The surface this binder covers is a long, mostly greasy helical face edged with positive charge. It belongs to Clp, a CRP-like protein from Pseudomonadota. Every structure and every outcome here is computed; no one has measured binding for this account.

Target sequence: MPTQDDPTLAQELTQLYPALDGLDSARLERTLSQAQVVRLPAGTPLFGEGAPCRQFPFVLEGAIRVAKLGDGRELQLYRVTPGESCVLTSSCLVGRRDYPATGVVEQDVRLVVLPLPLFDELMATHAPFRQYVFSLFAERLTELMSLVEAVAFHRLDRRVAGALLGKGRVVHATHQQLADELGSVREIVTRVLRSYSDQGLVRLGRGSIEVLDAAGLRRIADGG

Starting binder sequence: MREIDEMSDEEAPEEIEIALFQAAEIFVDFKAFFEFLEELMEDAGGGDSEETEELIEEIEEEMEILSAVLRRAEELFREFEEDR

A model of the two together, with the target as the first chain:
């Protein structure tokens, strides 16, 4: 039996998804009466690449794994846990397209599922929900920027080491000059050089870089 | 604090493939969202029009950033392919 301390479904949902705050009680109750609560065990396919995209799930418990299949392998894109939303589902609902990837239940889930007409109604009439959907895309872009920066740093790390090795024991170059040579920006080159200095591979001076451990730099240049 | 580079040589090509796929998908999403907001402005006539105009401007800014990120990711992917 529920106690007075147990959250209602509406309270649980709005606590996990604050974007639904501001819907009055009658509107929230109507929304939930037209939504479905779904429980699925781990291993259940939730959606498949190419399937019609017609529903928006809020995750109350568990986890969903989202992946793209191609060329005989799986690229795991992300996981969706309580309080998060599947950006691909938001994507295909807004864009009226089929799922571009596959979702599988990773840990037993409990979902509140909105059919497309309710998703559309919230998008059309509730500004906090529009901003929430926008924030899903914007946050994903921020994560992609971080990923691309990490890949660029990894690759630039190798190239800076190679460039230093090719210039002798004392390299007379500014960080900007190295950045120009390598097709990069000064700030990233400075980070790489600082990392080398912290590792004892180089000594940084005014307009100069002294190679202290050429073997260490060669290991970086050769990829490890 | 954490090491600056925690990514392995094996992980980098796969991570950039993931980034390329997701960047392309988000580009389509922002475009679709932009079109939705323009229709909403045409139908609404009031109420939320200032909020909707602000979102449209934010989407335009994000799409410019995304284009730059996508170009950078494509460059990195080509560089990995050329190293093979």
């Amino acid at each position: 039996m529920p106690t007075q301390d147990d959250p209602t479904l509406a309270q649980e949902l709005t606590q996990l998804y604050p974007a639904l705050d501001g819907l009055d009680s009658a509107r929230l109750e109507r929304t939930l009466s037209q939504a479905q609560v779904v429980r699925l065990p781990a291993g259940t396919p939730l959606f498949g690449e190419g399937a019609p995209c017609r529903q928006f799930p809020f995750v109350l418990e568990g986890a969903i794994r989202v992946a793209k299949l191609g060329d005989g392998r799986e690229l795991q894109l992300y996981r969706v846990t309580p309080g998060e939303s599947c950006v691909l589902t938001s994507s295909c609902l807004v864009g009226r397209r089929d799922y571009p990837a596959t979702g599988v239940v990773e840990q037993d889930v409990r979902l509140v599922v909105l059919p497309l007409p309710l998703f559309d109604e919230l998008m059309a009439t509730h500004a906090p929900f529009r901003q929430y959907v926008f924030s899903l895309f914007a946050e994903r872009l921020t994560e992609l920027m971080s990923l691309v920066e990490a890949v660029a740093f990894h690759r630039l790390d190798r190239r800076v080491a190679g460039a230093l090795l090719g210039k002798g024991r004392v390299v007379h170059a500014t960080h900007q000059q190295l950045a120009d040579e390598l097709g990069s920006v000064r700030e990233i080159v400075t980070r790489v050089l600082r990392s080398y200095s912290d590792q004892g591979l180089v000594r940084l001076g005014r307009g100069s870089i002294e190679v202290l451990d050429a073997a260490g730099l060669r290991r970086i240049a050769d990829g490890g | 604090m954490r090491e600056i580079d925690e990514m392995s040589d094996e992980e980098a090509p796969e991570e950039i493939e993931i980034a390329l796929f997701q960047a392309a998908e988000i580009f389509v999403d922002f475009k679709a969202f932009f079109e939705f907001l323009e229709e909403l402005m045409e139908d609404a006539g009031g109420g939320d029009s200032e909020e909707t105009e602000e979102l449209i401007e934010e989407i335009e800014e994000e799409m410019e950033i995304l284009s730059a990120v996508l170009r950078r990711a494509e460059e990195l992917f080509r560089e990995f392919e050329e190293d093979r």

The target's Phe134, Phe137, Leu141, Leu144, Leu147, Val148 and Val151 form much of the nonpolar stretch, while its Arg73, Arg97, Arg130, Arg140, Arg155 and Arg158 supply the charge. The binder is an 84-residue minibinder: a loop leads into helix 1, and a second loop connects to helix 2. Both helices lie against the target. This starting design is the first incumbent, and each variant is compared with the incumbent of its moment.

What happens when helix 2 takes four swaps at once: Glu51→Arg, Glu58→Trp, Ile65→Trp and Val69→Thr?

Result: predicted binding is sharply reduced, and the incumbent stays. In the incumbent, Glu51 pairs with the target's Arg130, Glu58 lies against Phe134, and Ile65 and Val69 cover Leu141, Met145 and Val148. The variant has no reliable modelled placement, so its new contacts cannot be read. Arg51 would put positive charge near the target's Arg130, a plausible handicap, but the swaps are not separated.

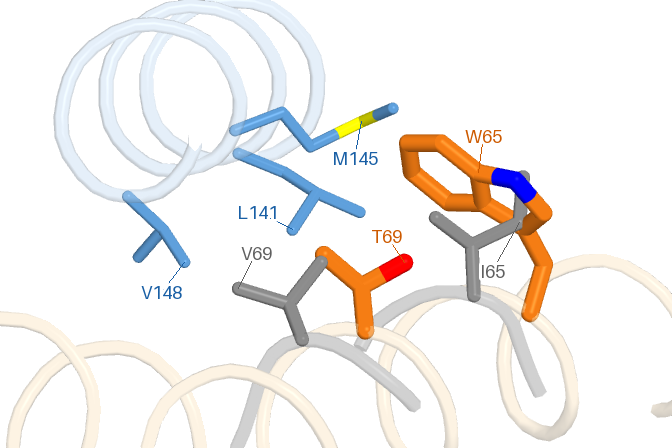
Val69→Thr and Ile65→Trp, with the variant laid onto the earlier design's pose: old side chains gray, new ones orange, and the target's Leu141, Met145 and Val148 blue. Each close-up shows one of several predicted models, with close polar atoms joined by dashes; the description keeps to bonds found in a majority of the models.

How does the incumbent respond to Ala32→Gly on helix 1, with Ser49→Pro and Glu58→Met on helix 2?

Result: the variant falls far behind in the prediction and is not carried forward. Ala32 touches the target's Val94 and Glu58 touches Phe134, while Ser49 has no steady contact to lose. The model cannot place this variant with confidence either. Gly32 gives up a small nonpolar side chain, but that alone hardly accounts for so large a drop, and the contacts do not explain it.

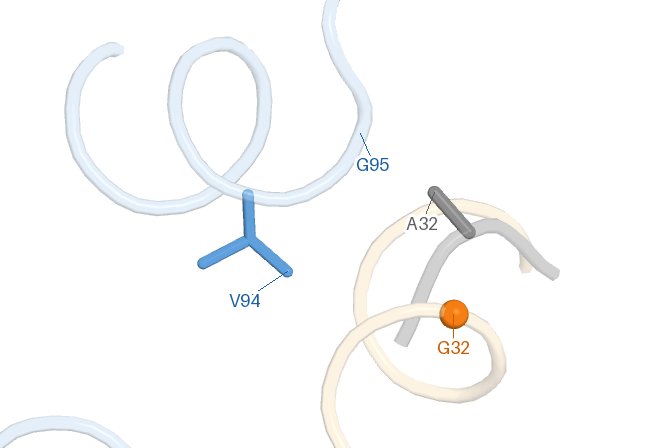
Ala32→Gly, with the target's Val94 and Gly95 drawn.

Can one aromatic ring stand in for another if Phe33→Trp on helix 1 comes with Asp5→Ser in the leading loop and Leu40→His near the end of helix 1?

Result: predicted affinity falls steeply, so the incumbent holds. Phe33 sits among the target's Met123, Arg130, Val133, Phe134 and Phe137; Leu40 covers Ala124 and Arg130. Asp5 merely lies near a like charge, the target's Asp157. No trustworthy pose emerges for the variant. Tryptophan's larger bulk may suit the Phe33 site poorly, though the other swaps could share the blame.

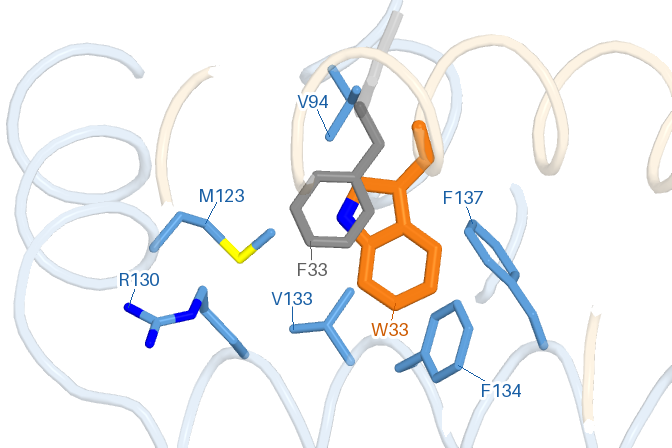
Phe33→Trp, with the target's Val94, Met123, Arg130, Val133, Phe134 and Phe137 drawn.

What do three helix 1 swaps do together: Ile16→Trp, Asp29→Asn and Phe30→Ala?

Result: this is expected to be a much weaker binder, and the incumbent remains. The binder shifts on the target. Phe30 had covered Phe134 and Phe137, whereas Ala30 only grazes Leu141. Asn29 keeps contact with Ser91 but loses the hydrogen bond there and the charge pairing with Arg97. Trp16 makes only slight contact with Val151, and the loop residues Met7 and Asp9 lose their holds on Ala150, Val151 and His154. Alanine's small size probably leaves the Phe30 site underfilled, though its share is not isolated.

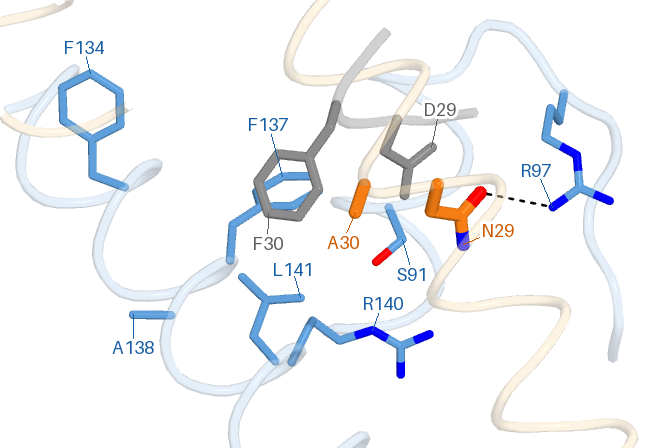
Asp29→Asn and Phe30→Ala, with the target's Ser91, Arg97, Phe134, Phe137, Ala138, Arg140 and Leu141 drawn.

Does helix 1 benefit from Glu14→Leu, Glu15→Leu, Ile26→Leu and Asp29→Asn?

Result: the variant comes out ahead in the prediction and becomes the new incumbent. Leu14 now lies against the target's Arg73, which Glu14 scarcely met, and Leu15 keeps the contact with Leu147. Leu26 trades Leu144 for Phe137 and Leu141 while staying on Arg140. Asn29 gives up a charge pair but hydrogen-bonds to both Ser91 and Arg97. More nonpolar surface facing a greasy helix may help, but credit belongs to the set.

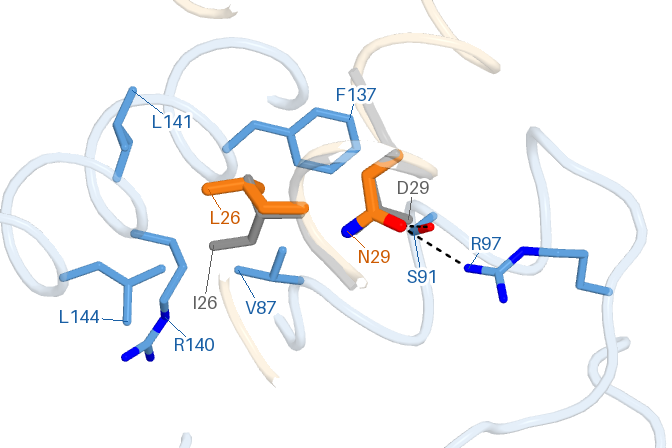
Asp29→Asn and Ile26→Leu, with the target's Val87, Ser91, Arg97, Phe137, Arg140, Leu141 and Leu144 drawn.

What follows from Asp9→Pro in the leading loop plus Phe33→Glu, Phe36→Ile and Glu39→Asn on helix 1?

Result: a large predicted loss; the incumbent is kept. Asp9 hydrogen-bonds to the target's His154 and to the backbone of Gly223, and pairs with Arg158. Phe33 fills its mostly nonpolar site, Phe36 touches Met123, and Glu39 has no steady contact. The modelled position of the variant is too uncertain to compare. A charged Glu33 among the target's phenylalanines is a likely problem, though not a proven sole cause.

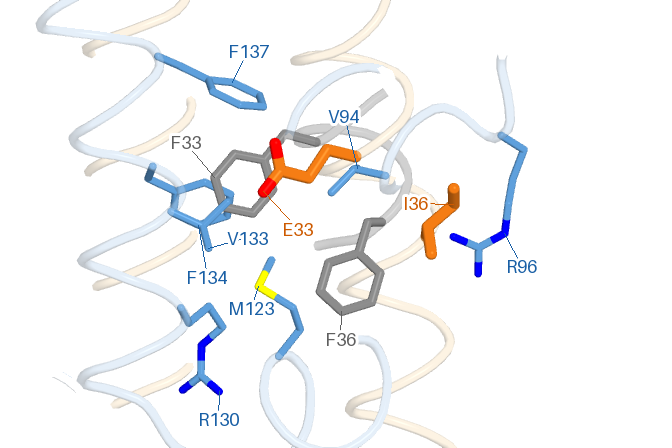
Phe33→Glu and Phe36→Ile, with the target's Val94, Arg96, Met123, Arg130, Val133, Phe134 and Phe137 drawn.

Do modest changes of size matter: Arg2→His in the loop, Ile16→Leu and Ala19→Leu on helix 1, and Glu62→Asp on helix 2?

Result: predicted binding is essentially unchanged, so the incumbent stays. Leu19 reaches Leu144, Leu147 and Val148 more firmly than Ala19 does. Against that, Leu16 loses Val148, the shorter Asp62 keeps Leu141 but loses Phe134, and Phe33 loses Arg130. Position 2 has no steady contact before or after. These gains and losses may offset one another.

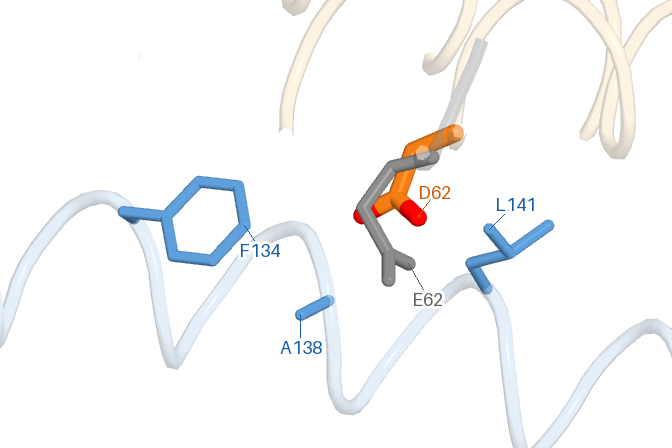
Glu62→Asp, with the target's Phe134, Ala138 and Leu141 drawn.

How does the incumbent fare with Ser8→Ala in the loop, Leu40→Asp on helix 1, and Glu51→Val and Glu58→His on helix 2?

Result: predicted affinity falls, and the variant is set aside. Leu40 covers the target's Ala124 and Arg130; Asp40 only brushes Ala124. Val51 exchanges Ala127 for Gln131, His58 remains against Phe134, and position 8 stays marginal. Losing a nonpolar side chain at position 40 may contribute, but the swaps are untested apart.

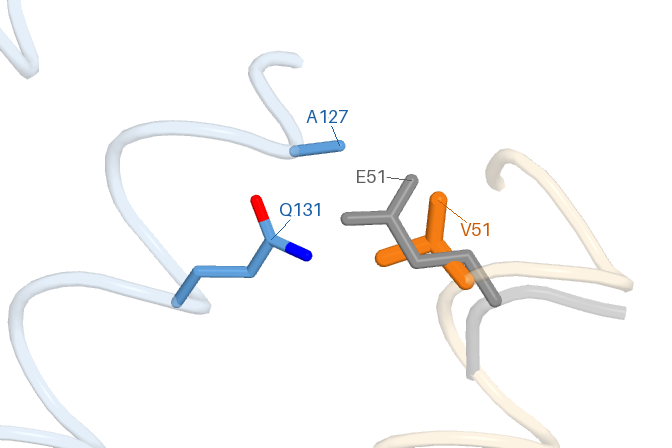
Glu51→Val, with the target's Ala127 and Gln131 drawn.

What if helix 1 takes Leu26→Trp, Phe30→Lys and Phe36→Leu while helix 2 takes Ala73→Lys?

Result: the variant is expected to be a far weaker binder, leaving the incumbent in place. Leu26 covers Phe137, Arg140 and Leu141; Phe30 covers Phe134 and Phe137; Phe36 meets Met123; Ala73 only skims Val148. No dependable placement survives the swaps. Lys30 would bring charge to a greasy site, a reasonable suspect but not an isolated one.

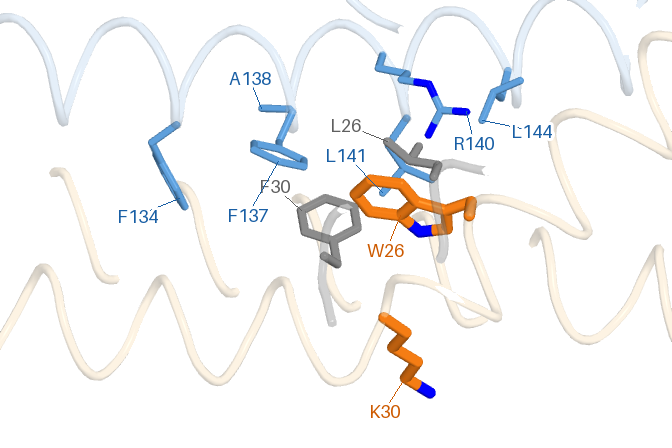
Leu26→Trp and Phe30→Lys, with the target's Phe134, Phe137, Ala138, Arg140, Leu141 and Leu144 drawn.

Can helix 1 gain from Ala19→Val, Leu26→Ile and Asn29→Gly?

Result: yes, there is a predicted gain, and this variant becomes the incumbent. Val19 settles against Leu144, Leu147 and Val148, which Ala19 met only lightly. Ile26 keeps Arg140 but loses Phe137 and Leu141. Gly29 loses the side-chain contacts, yet its backbone hydrogen-bonds to the target's Ser91. Glu25 also gains a backbone hydrogen bond to Ser91 and contact with Leu88, and Gln22 reaches Tyr78. Valine's extra nonpolar bulk over alanine may help, but the three swaps share the credit.

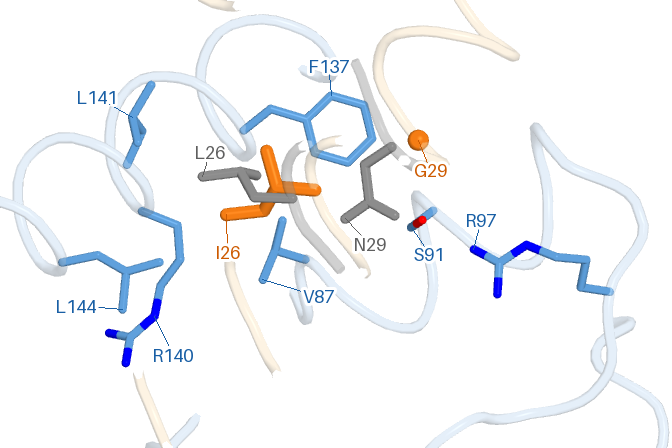
Leu26→Ile and Asn29→Gly, with the target's Val87, Ser91, Arg97, Phe137, Arg140, Leu141 and Leu144 drawn.

Does the new incumbent notice Ile4→Val in the loop together with Glu58→Met and Arg72→Leu on helix 2?

Result: predicted binding holds level, and the incumbent is retained. Val4 leaves the target's Phe153 for Leu147 and Ala150. Met58 still meets Phe134 and Leu72 still meets Val148, while Val19 loses Leu144 and Ile65 loses Met145. The replacements are all nonpolar, which may be why this greasy face tolerates them.

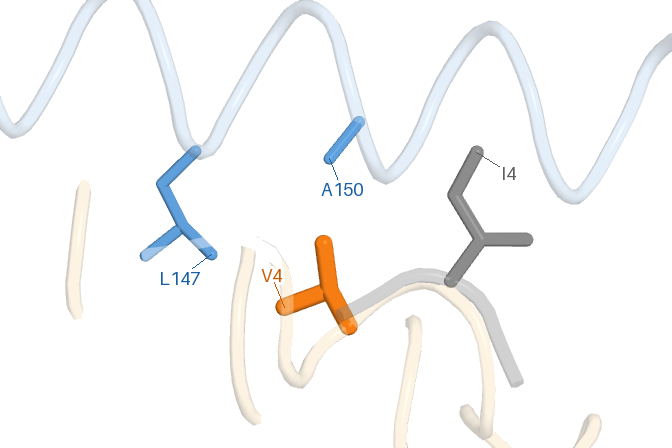
Ile4→Val, with the old binder laid onto the new pose and the target's Leu147 and Ala150 drawn.

What changes if Ile4→Val is instead joined by Val28→Ile on helix 1 and Val69→Thr on helix 2?

Result: almost nothing; the prediction is level and the incumbent stays. Val4 keeps Phe153 and adds Ala150, Ile28 remains on Arg97, and Thr69 still touches Leu141 and Met145. Elsewhere, Ile26 gains Phe137 as Gln22 loses its hydrogen bond to Arg140. Threonine is close to valine in size, which may explain why those contacts persist.

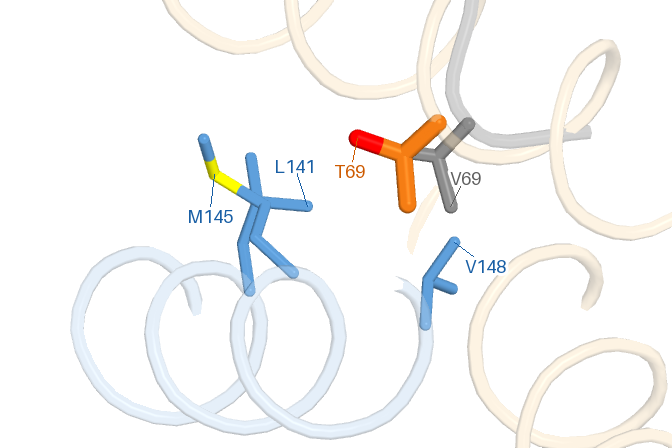
Val69→Thr, with the target's Leu141, Met145 and Val148 drawn.

How does the incumbent take Phe21→Glu and Phe33→Trp on helix 1 with Ala73→Arg on helix 2?

Result: the variant trails by a wide margin in the prediction, so nothing is carried forward. The pose shifts. Trp33 retains Arg130, Val133, Phe134 and Phe137, even hydrogen-bonding to the backbone of Arg130, but loses Met123. Phe21 had covered Lys68, Leu77 and Pro100; Glu21 only grazes Lys68. Arg73 touches Ala152 slightly, and Asp9 loses His154 and Arg158. Replacing a nonpolar ring with a charge at position 21 may be costly, though Trp33 remains a possible partner in the loss.

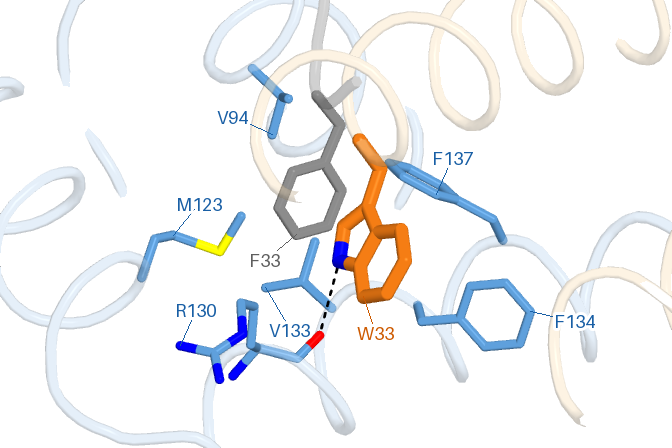
Phe33→Trp, with the target's Val94, Met123, Arg130, Val133, Phe134 and Phe137 drawn.

Is acidity enough at position 9 if Asp9→Glu comes with Ile18→Met on helix 1 and Ile65→Leu on helix 2?

Result: predicted affinity neither rises nor falls appreciably, and the incumbent keeps its place. Glu9 retains only a faint contact with Arg158, losing His154 and Gly223. Met18 stays on Leu75 and Leu77, and Leu65 on Leu141 and Met145. Ile26 gains Leu141 and Leu76 gains Val148, while Met7, Glu62 and Arg72 each lose a contact. The gains may compensate for the weaker hold at position 9.

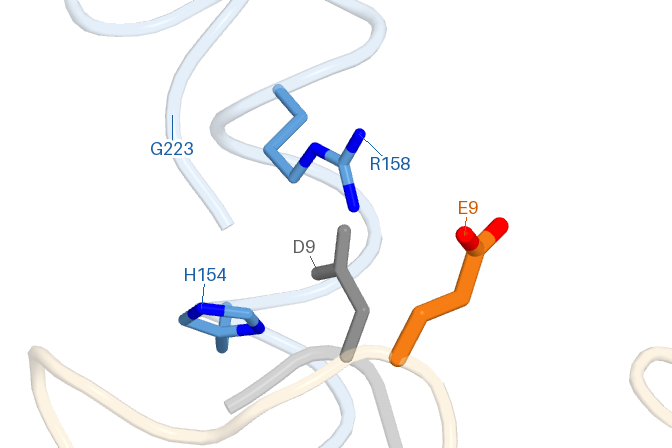
Asp9→Glu, with the target's His154, Arg158 and Gly223 drawn.

Finally for helix 1, what do Ala12→Leu, Leu14→Arg and Phe30→Met do, alongside Glu79→Gln on helix 2?

Result: the variant draws level in the prediction without displacing the incumbent. Leu12 gains a firm contact with Val151. Arg14 still meets Leu75 but sits near the like-charged Arg73. Met30 swaps Phe134 for Leu141 while keeping Phe137, and Gln79 replaces a charge pair with a hydrogen bond to Arg155. Met7 loses its contacts as Ile4 gains Val151 and His154. Methionine is sizeable and nonpolar, which may be why position 30 accepts it here.

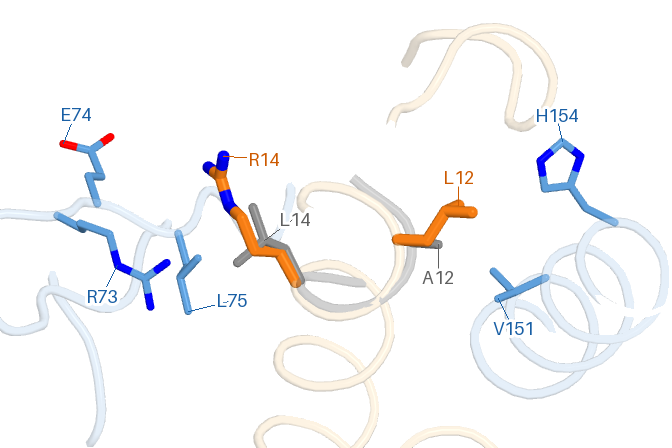
Leu14→Arg and Ala12→Leu, with the target's Arg73, Glu74, Leu75, Val151 and His154 drawn.

The overall best is therefore the variant that brought in Val19, Ile26 and Gly29, on top of the earlier Leu14 and Leu15. Against the starting design, its predicted gain is large.

Final binder sequence: MREIDEMSDEEAPLLIEIVLFQAAEIFVGFKAFFEFLEELMEDAGGGDSEETEELIEEIEEEMEILSAVLRRAEELFREFEEDR

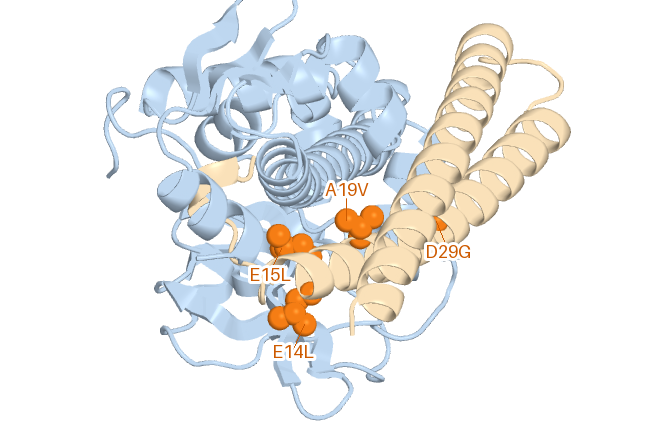
The whole final complex, with the target pale blue, the binder pale orange, and the side chains that differ from the start shown as orange spheres.

What this target wants, as far as the predictions favor anything, is a greasy helix 1 with polar contacts around its edges. Phe33 is the safest choice at its site: tryptophan and glutamate there appear only in much weaker predicted variants, always with other swaps. Position 30 favors a large nonpolar side chain; phenylalanine is kept and methionine is tolerated, while alanine and lysine accompany heavy losses. Phe21, Phe36 and Leu40 also merit keeping, though no swap there is tested alone. Valine suits position 19, and leucine is tolerated.

Position 29 can rely on glycine's backbone bond to the target's Ser91, and position 26 accepts leucine or isoleucine. On helix 2, nonpolar side chains at 65 and 69 cover Leu141 and Met145, with threonine tolerated at 69. Acidic residues suit the arginine-rich edges: Asp9 near Arg158, Glu17 near Arg73, Asp48 and Glu51 near Arg130, and Glu79 and Asp83 near Arg155. Of these, Glu9 and Gln79 appear in variants that hold level, so the exact side chain there looks flexible. The predictions advise against placing charge in the phenylalanine-lined centre, shrinking Phe30 to alanine, or stacking many untested swaps together.